# Mutating an antibody against a NepR domain protein

The target was the anti-sigma factor NepR domain-containing protein from Hyphomicrobium.

Target sequence: MSEQMGGSDIAELVQQMEQSEDDPRHCYALVKQRISEYRQMGQDIPDDLARMERSLMVECLQQSQGR

Starting antibody Fv, with heavy (H:) and light (L:) chains each numbered sequentially: VH: QVQLVQSGAEVKKPGASVKVSCKASGYTFILYAMHWVRQAPGQGLEWMGRIVPIVGDTKYAPRLQDRVTMTRDTSTSTVYMELSSLRSEDTAVYYCARLRAGRGSSYWGQGTTVTVSS VL: DVVMTQSPLSLPVTLGQPASISCKSSQSLLDSSGNTYLHWFQQRPGQSPRRLIYKVSNRDSGVPDRFSGSGSGTDFTLKISRVEAEDVGVYYCMQKLQLPLTFGQGTRLEIK

Here is the predicted structure of the unmutated complex.
């Protein structure tokens, strides 16, 4: 059941992120919020969502280093 | 720096299919939807569809839904657009584009000319 | 589908003079969060399109301040305060509120 939510959730989340300001910290916060929702429901974090979180964390670090 | 590099020009006969590639670099490929937009000679821009690379989810323009397929290869950071049952009115320049609603993040490929003639 | 209508479709302008392009949408482009998803693109001859303005009035990096956007709801305007030779090209408005994404027909700006 939890894995059925992963792909559709992530596509919807990407659509939300497409409308964000170009600020990876805001995009990262959206992903973190979604992960929190899975934890509140007692569900495992989908692998694709965890990968998205790690990718955004790297993006945030690269932008801060690139100024 | 962000670059979207597309495959080369194609000449096709009516009824054939074409598959155009778009290789992305300079950003985290899986995080951003990739859009396809085409432009017939002397005409405006027409949105064809988009793919979400992390999961491969697609949405297509209703006019093209029966003939267009978009795929991606995350290992090469490449998206593909395939258009089947080609007609002369499909003659156009095909662009891949990273389109965002916000600041500083819209990038376009160089375009791929597809010519459909008998 | 959201229909985007531009006027004029052809805009000859004398160098140094202002230019104004109208874009009207068939429905409001305002979302529940207060953002209005109307963007402006420029396509110079022989080039790919380039975004100039996002969310009605925000200039992208590297876009000269002679370009400005305004409007709300369904009525939007792109203005160029003093047209320069490099501004020749076709200008498109686009909505990104909902799929399918839709563009205006384009306004061809030419120097008289």
């Amino acid at each position: 059941m939890s894995e059925q939510m992963g792909g559709s959730d992530i596509a919807e989340l990407v659509q939300q992120m497409e409308q964000s300001e170009d600020d990876p910290r805001h995009c990262y916060a959206l992903v973190k919020q979604r992960i929190s929702e899975y934890r509140q429901m007692g569900q495992d974090i989908p692998d694709d969502l965890a990968r998205m979180e790690r990718s955004l964390m790297v993006e945030c670090l690269q932008q801060s280093q690139g100024r | 720096q962000v670059q979207l590099v597309q495959s080369g020009a194609e000449v096709k006969k009516p009824g054939a299919s074409v598959k155009v590639s778009c290789k992305a670099s300079g950003y985290t490929f899986i995080l951003y939807a990739m859009h396809w937009v085409r432009q017939a000679p002397g005409q405006g821009l027409e949105w064809m569809g988009r793919i979400v690379p992390i999961v491969g989810d697609t949405k297509y323009a209703p006019r093209l839904q029966d003939r267009v397929t978009m795929t991606r290869d995350t290992s090469t950071s490449t998206v593909y657009m395939e258009l089947s049952s080609l007609r002369s009115e499909d003659t156009a320049v095909y662009y891949c584009a990273r389109l965002r609603a916000g600041r500083g993040s819209s990038y376009w490929g160089q375009g791929t000319t597809v010519t459909v003639s008998s | 589908d959201v229909v985007m209508t531009q006027s004029p479709l052809s805009l000859p302008v004398t160098l140094g003079q202002p230019a104004s392009i109208s874009c009207k949408s068939s429905q409001s482009l305002l979302d529940s969060s207060g953002n209005t998803y109307l963007h402006w693109f420029q396509q110079r001859p022989g080039q790919s399109p380039r975004r100039l303005i996002y969310k009605v009035s925000n200039r992208d990096s590297g876009v000269p301040d002679r370009f400005s956007g305004s409007g709300s709801g369904t009525d939007f305007t792109l203005k160029i305060s003093r047209v320069e030779a490099e501004d020749v090209g076709v200008y498109y408005c686009m909505q990104k509120l909902q799929l399918p994404l839709t563009f205006g027909q384009g306004t061809r700006l030419e120097i008289k």

All structures were computer models, and the effects on binding were predicted from them rather than measured.

## 1. Position H:54

The first design changed I to V at position H:54, in CDR-H2, where isoleucine lay against target R51 and M52. All told, the variant was predicted to bind no differently, so the starting antibody remained the working design.

Valine met target D48 instead, while H:V52 reached target A11, H:V55 reached G7, and the H:A33 backbone hydrogen-bonded to E18. These gains may have offset the shorter side chain.

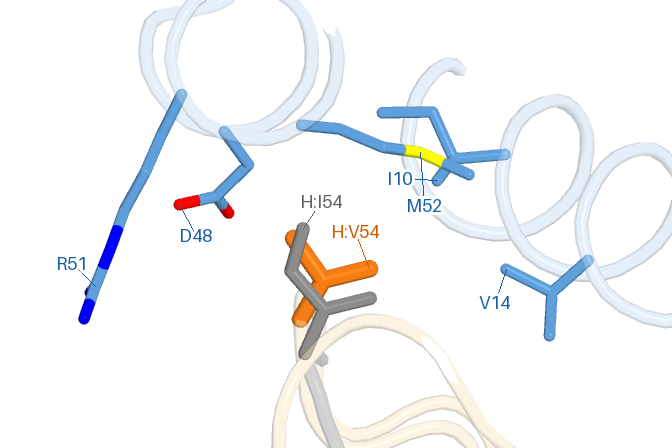
I to V at H:54, with the old side chain gray, the new one orange, and target residues including D48, R51 and M52 blue. These views use one predicted model apiece and draw its polar contacts as dashes; the description keeps to bonds found in a majority of the models.

## 2. Position H:31

Next came L to V at position H:31, a CDR-H1 residue touching target M52, S55 and L56. Following this mutation, the antibody was expected to bind as strongly as before, and leucine stayed.

Valine held only target L56, while H:V55 picked up G7. Leucine's longer reach apparently added little in this setting.

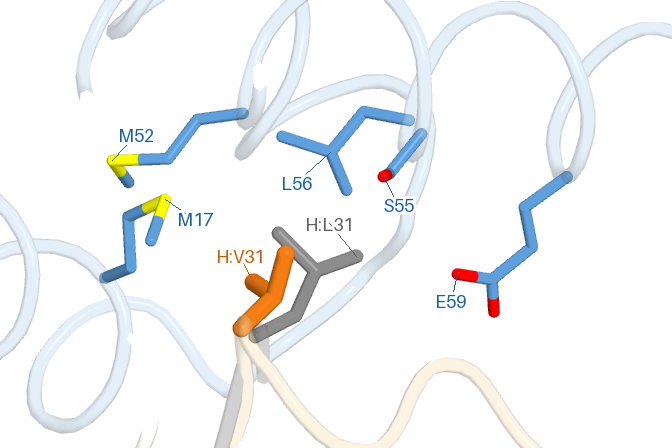
L to V at H:31, beside target M52, S55 and L56.

## 3. Positions H:52, H:100, H:103 and H:105

This design combined V to I at position H:52 with R to L at H:100, R to K at H:103 and S to Q at H:105. The valine had touched target V14 and both CDR-H3 arginines D22, H:R100 through a salt bridge; the serine had no steady partner. It seemed that these mutations, placed in the working design, were inconsequential for predicted binding, and none was kept.

H:I52 spanned target A11 and V14. H:L100 rested against target D22, H:Q105 grazed it, and H:K103 let go. Added nonpolar contact may have balanced the lost salt bridge.

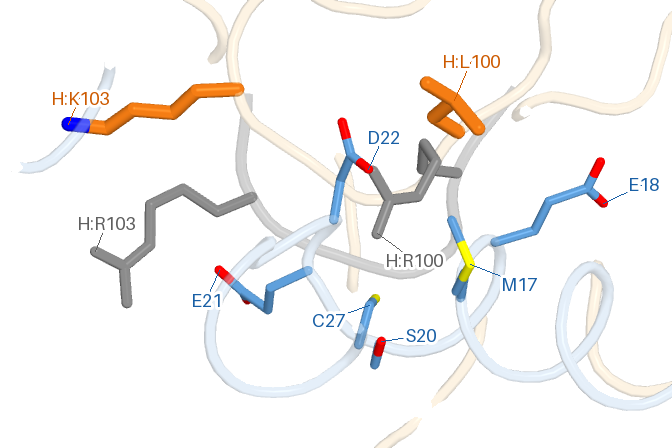
R to L at H:100 and R to K at H:103, near target E21 and D22.

## 4. Position H:52

V to K at position H:52 replaced a CDR-H2 side chain resting on target V14. It appeared that the mutation left predicted affinity lower, so it was dropped.

The complex could not be modelled reliably. Lysine probably paid a price for bringing its charge out of water and against a nonpolar patch of helix.

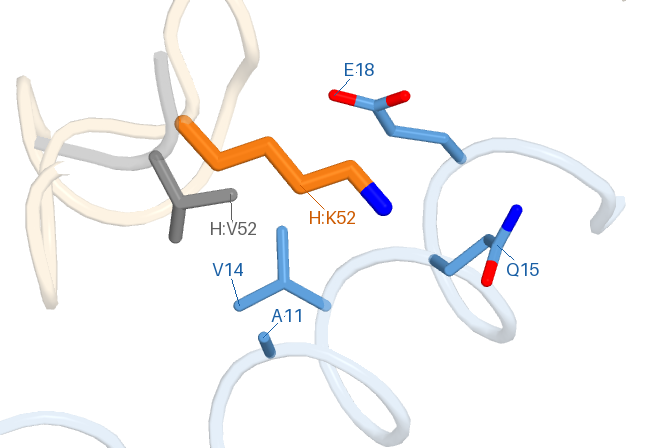
V to K at H:52, near target A11, V14 and E18.

## 5. Position H:103

R to K at position H:103 was then tried alone, replacing an arginine that leaned on target D22. Under this mutation, the modelled interface became neither stronger nor weaker, and arginine stayed.

Lysine found no lasting partner, suggesting that the original contact contributed little.

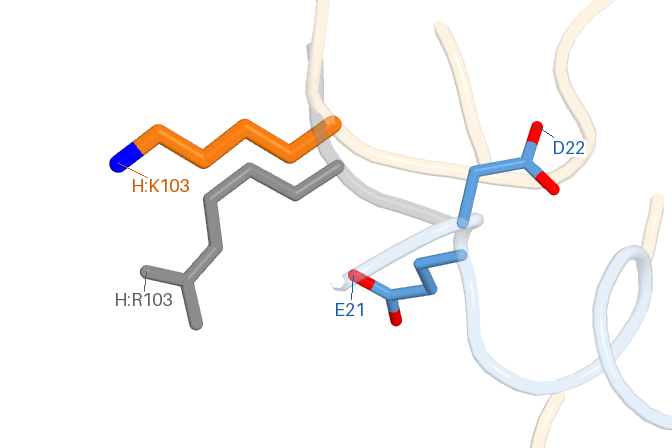
R to K at H:103, with target E21 and D22.

## 6. Positions H:33, H:52, H:55 and H:101

The mutations were A to K at position H:33, V to M at H:52, V to Y at H:55 and A to V at H:101. On the target, H:A33 had grazed E18, H:V52 touched V14, H:V55 met I10 and D48, and H:A101 met Q19. As far as predicted binding went, the combination was detrimental and was discarded.

No dependable placement emerged. Every side chain grew, so crowding was plausible, but no single mutation could be blamed.

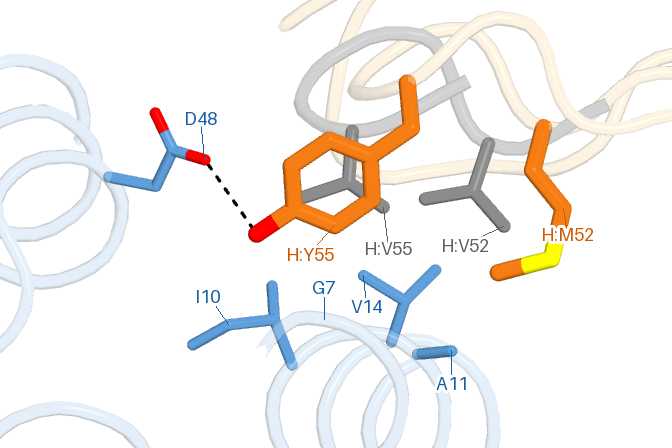
V to Y at H:55 and V to M at H:52, near target I10, V14 and D48.

## 7. Positions H:30, H:33, H:55 and H:100

This design made I to Q at position H:30, A to I at H:33, V to S at H:55 and R to K at H:100. The old residues had met, respectively, target R51, E18 (faintly), I10 with D48, and D22. All told, the variant was predicted to bind more weakly and was set aside.

Its binding geometry was uncertain. Polar replacements at H:30 and H:55 may have sacrificed packing, or the branched isoleucine may have fitted poorly at H:33.

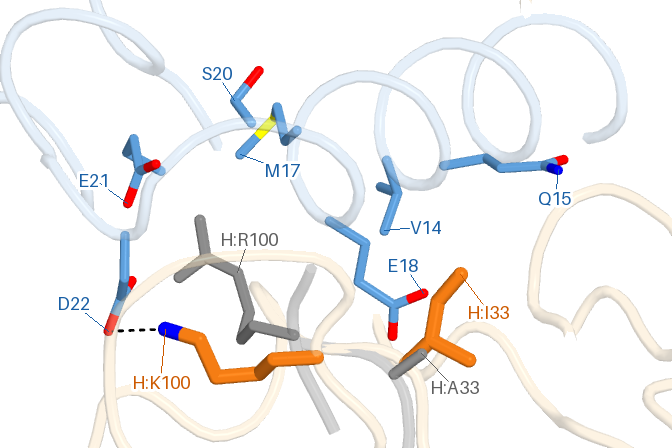
R to K at H:100 and A to I at H:33, near target V14, E18 and D22.

## 8. Positions H:35, H:57, H:100 and L:55

Here H to R at position H:35 joined D to W at H:57, R to N at H:100 and K to A at L:55. The first two residues had brushed target E18 and A11; the others formed salt bridges with target D22 and E21. Following these mutations, the antibody was expected to bind more weakly, and the working design stood.

The model gave no trustworthy contacts. Removing both positive partners of the target's acidic loop was one possible cause, and added bulk another.

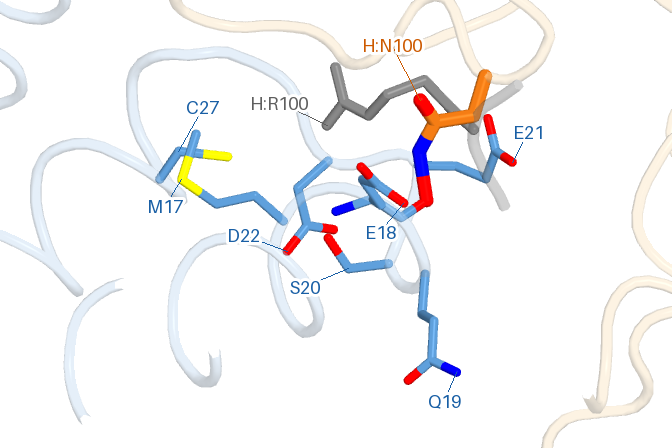
R to N at H:100, beside target S20, E21 and D22.

## 9. Positions H:55, H:59, H:101 and H:103

V to R at position H:55 came with K to Q at H:59, A to N at H:101 and R to E at H:103. H:V55 had touched target I10 and D48, H:A101 Q19, and H:R103 D22, while H:K59 lacked a regular partner. Placed in the working design, the set seemed unfavorable to predicted binding and was not retained.

The antibody's placement was unresolved, leaving the cause open. Glutamate near target D22 could have introduced repulsion.

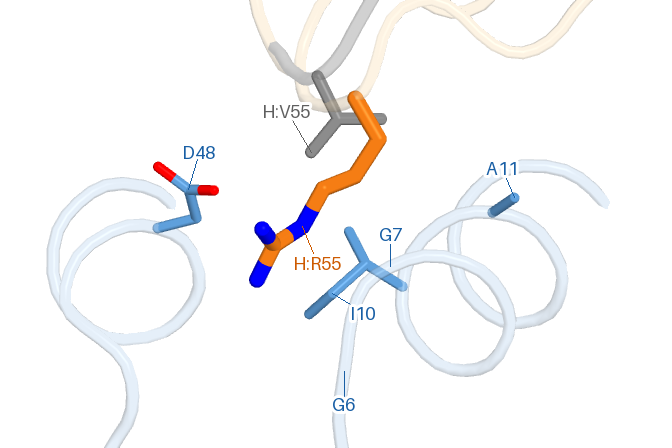
V to R at H:55, near target G7, I10 and D48.

## 10. Positions H:52, H:100, H:101 and L:96

This design carried V to W at position H:52, R to K at H:100, A to K at H:101 and K to S at L:96. The first two residues had contacted target V14 and D22, respectively, and the last two Q19. It appeared that the mutations left computed affinity where it was, and none went forward.

H:W52 covered target V14 and E18 and hydrogen-bonded to the latter. H:K100 and L:S96 had no stable contacts, and H:K101 only skimmed the acidic residues. Tryptophan may have compensated for the losses; H:52 evidently could accommodate bulk.

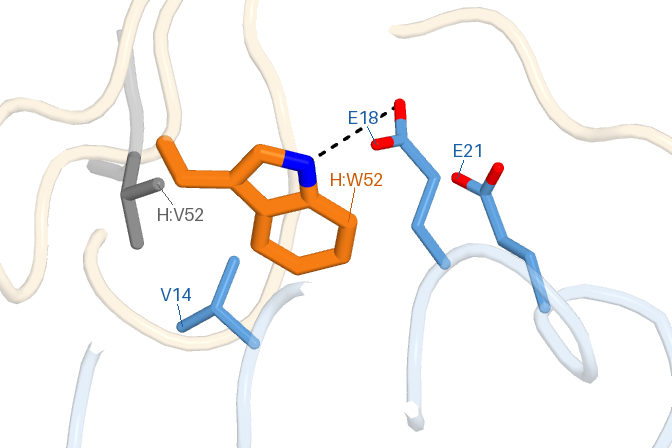
V to W at H:52, with target V14, E18 and E21.

## 11. Position H:33

A to L at position H:33 enlarged a CDR-H1 residue that scarcely reached target E18. Under this mutation, the interface was predicted to become much stronger, and this became the working design.

Leucine settled against target V14 and E18. H:H35 gained a hydrogen bond to E18, and H:V52 and H:V55 reached target A11, although H:Y32 lost its bond to target E59. Leucine likely filled a gap beside the helix and seated its neighbors more closely.

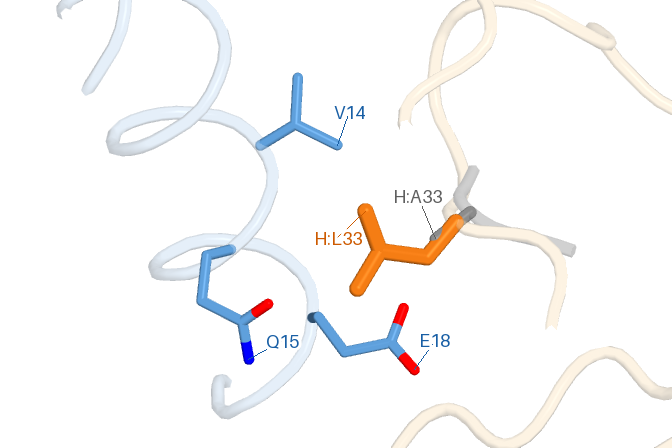
A to L at H:33, beside target V14, Q15 and E18.

## 12. Position H:101

A to S at position H:101 altered a CDR-H3 residue that touched target Q19 and shared a backbone hydrogen bond with E18. As far as predicted binding went, the mutation was neutral, so alanine remained.

Serine preserved those contacts and added a hydrogen bond to target Q19, but the salt bridge from L:K55 to target E21 disappeared. Gain and loss may have cancelled.

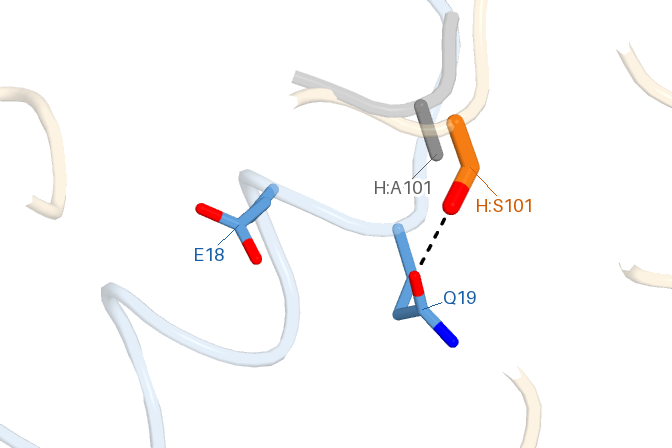
A to S at H:101, with target E18 and Q19.

## 13. Positions H:54, H:57, H:100 and L:99

I to V at position H:54 accompanied D to E at H:57, R to K at H:100 and L to E at L:99. On the target, H:I54 had touched D48 and M52, H:D57 A11, and H:R100 E18 and its salt-bridge partner D22; L:L99 had no consistent contact. All told, the variant was predicted to bind more strongly, and all four mutations entered the working design.

H:V54 and H:E57 kept the same partners. H:K100 traded the salt bridge for hydrogen bonds to the backbone of target M17 and S20, and L:E99 in CDR-L3 bonded to target Q15. Elsewhere, L:Y54 bonded to target E21 and H:I30 reached M52. The richer polar network probably helped, though no mutation could take individual credit.

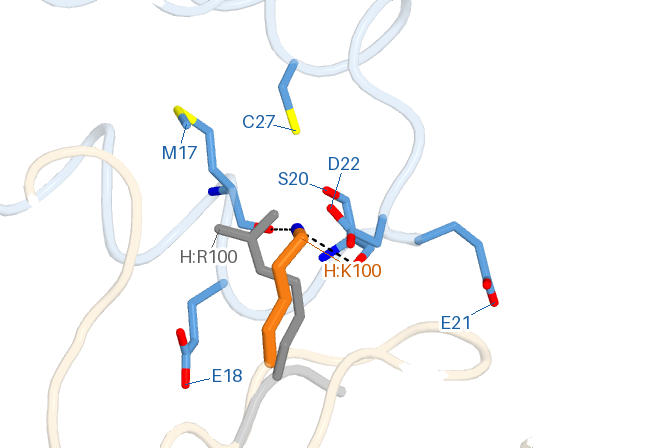
R to K at H:100, near target M17, S20 and D22.

## 14. Positions H:30, H:33, H:55 and H:101

The mutations were I to F at position H:30, L to Y at H:33, V to N at H:55 and A to T at H:101. H:I30 had met target R51 and M52; H:L33, V14, Q15 and E18; H:V55, G7, I10 and D48; and H:A101, E18 and Q19. Following these changes, the antibody was expected to bind more weakly, and they were dropped.

Both aromatic residues added contacts, and H:T101 kept alanine's. However, H:N55 only brushed the target, H:V52 lost V14, H:E57 lost A11, and H:Y32 lost its bond to D22. Loosening of CDR-H2 may have outweighed the gains.

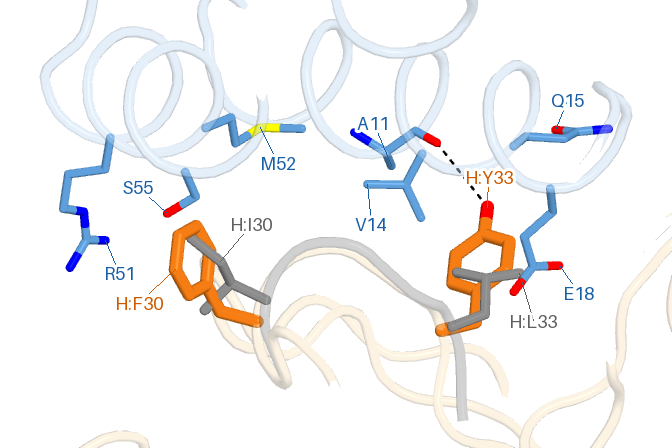
L to Y at H:33 and I to F at H:30, near target V14, E18, R51 and M52.

## 15. Positions H:33, H:54, H:100 and H:103

This design combined L to A at position H:33, V to I at H:54, K to A at H:100 and R to K at H:103. H:L33 had covered target V14, Q15 and E18, and H:V54 D48 and M52; H:K100 had bonded to the target backbone, while H:R103 grazed E21. In the working design, the set seemed strongly unfavorable to predicted binding and was rejected.

H:A33 offered only a backbone hydrogen bond to target E18, and H:A100 lacked lysine's bonds. H:Y32 and L:Y54 also lost their bonds to the acidic loop. The alanines were the likeliest causes, since swaps between the same residues at H:54 and H:103 had been neutral alone.

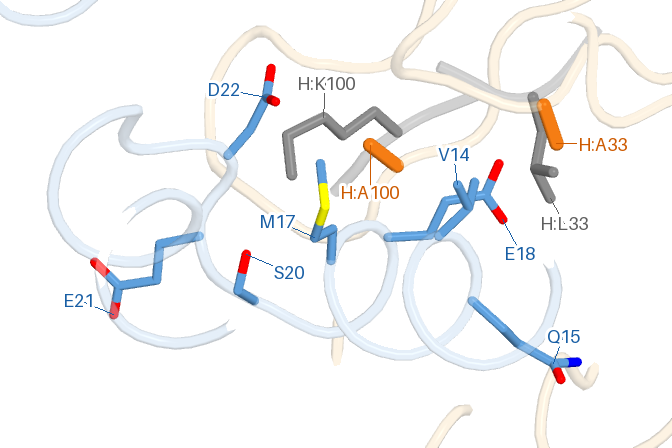
K to A at H:100 and L to A at H:33, near target V14, M17, E18 and S20.

## 16. Positions H:31, H:54, H:99 and L:54

L to V at position H:31 joined V to I at H:54, L to K at H:99 and Y to H at framework position L:54. H:L31 had touched target M17, M52 and L56, and H:V54 D48 and M52; H:L99 had skimmed E18, and L:Y54 bonded to E21. It appeared that the mutations left predicted affinity lower, so the working design was unchanged.

H:K99 bonded to the backbone of target M17 and E21, and H:I54 added I10. But H:V31 and H:I30 lost target M52, L:H54 lost E21, and H:Y32 and H:R98 lost their bonds to D22. Together, these losses probably exceeded the gains.

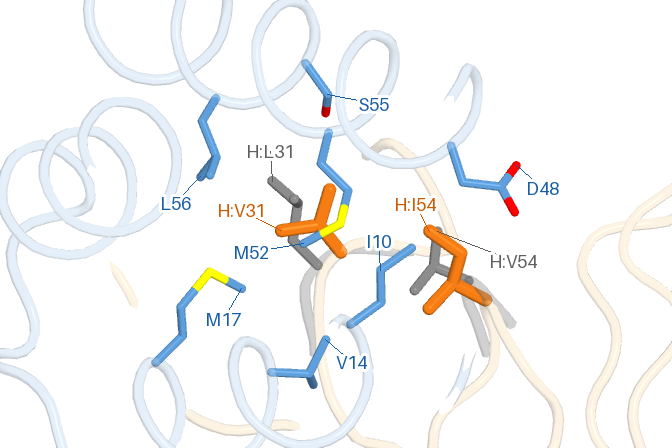
L to V at H:31 and V to I at H:54, near target M17, D48, M52 and L56.

## The resulting antibody

Design 13 was the best overall, predicted to bind far better than the start, with moderate confidence in its modelled interface. It carried A to L at H:33, I to V at H:54, D to E at H:57, R to K at H:100 and L to E at L:99.

Final sequences: VH: QVQLVQSGAEVKKPGASVKVSCKASGYTFILYLMHWVRQAPGQGLEWMGRIVPVVGETKYAPRLQDRVTMTRDTSTSTVYMELSSLRSEDTAVYYCARLKAGRGSSYWGQGTTVTVSS VL: DVVMTQSPLSLPVTLGQPASISCKSSQSLLDSSGNTYLHWFQQRPGQSPRRLIYKVSNRDSGVPDRFSGSGSGTDFTLKISRVEAEDVGVYYCMQKLQEPLTFGQGTRLEIK

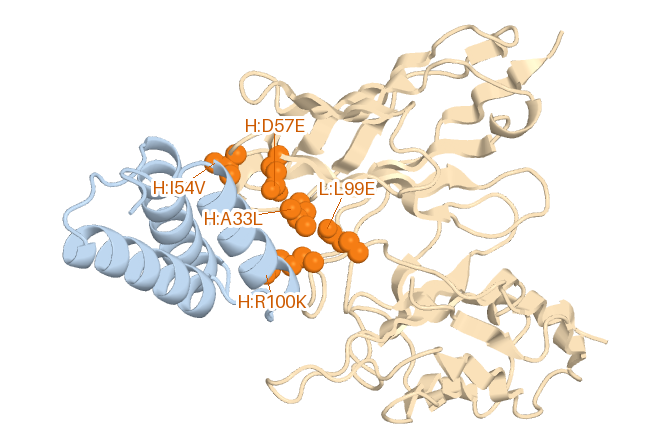
The whole final complex, with the target pale blue, the antibody pale orange and the mutated side chains as orange spheres.

## What this target wants from a binder

The predictions most clearly favored leucine at H:33, against target V14 and E18. Around it, they favored nonpolar side chains at H:30, H:31, H:52, H:54 and H:55, covering the target's helical surfaces around I10, V14, M52 and L56. Modest size changes at H:31 and H:54 were tolerated alone.

The target's polar stretch was best served by hydrogen-bonding and positive partners: H:H35 and L:K96 for E18, L:Y54 and L:K55 for E21, and H:Y32, H:R98 and H:S105 for D22. Lysine at H:100, facing the target backbone, and glutamate at L:99, facing target Q15, were favored as part of a group. A small residue sufficed at H:101.

The predictions argued against lysine at H:52 and, less certainly because the mutations came in groups, against polar or bulky residues at H:55, trimming H:33 and H:100 to alanine, or stripping the acidic loop of several partners at once.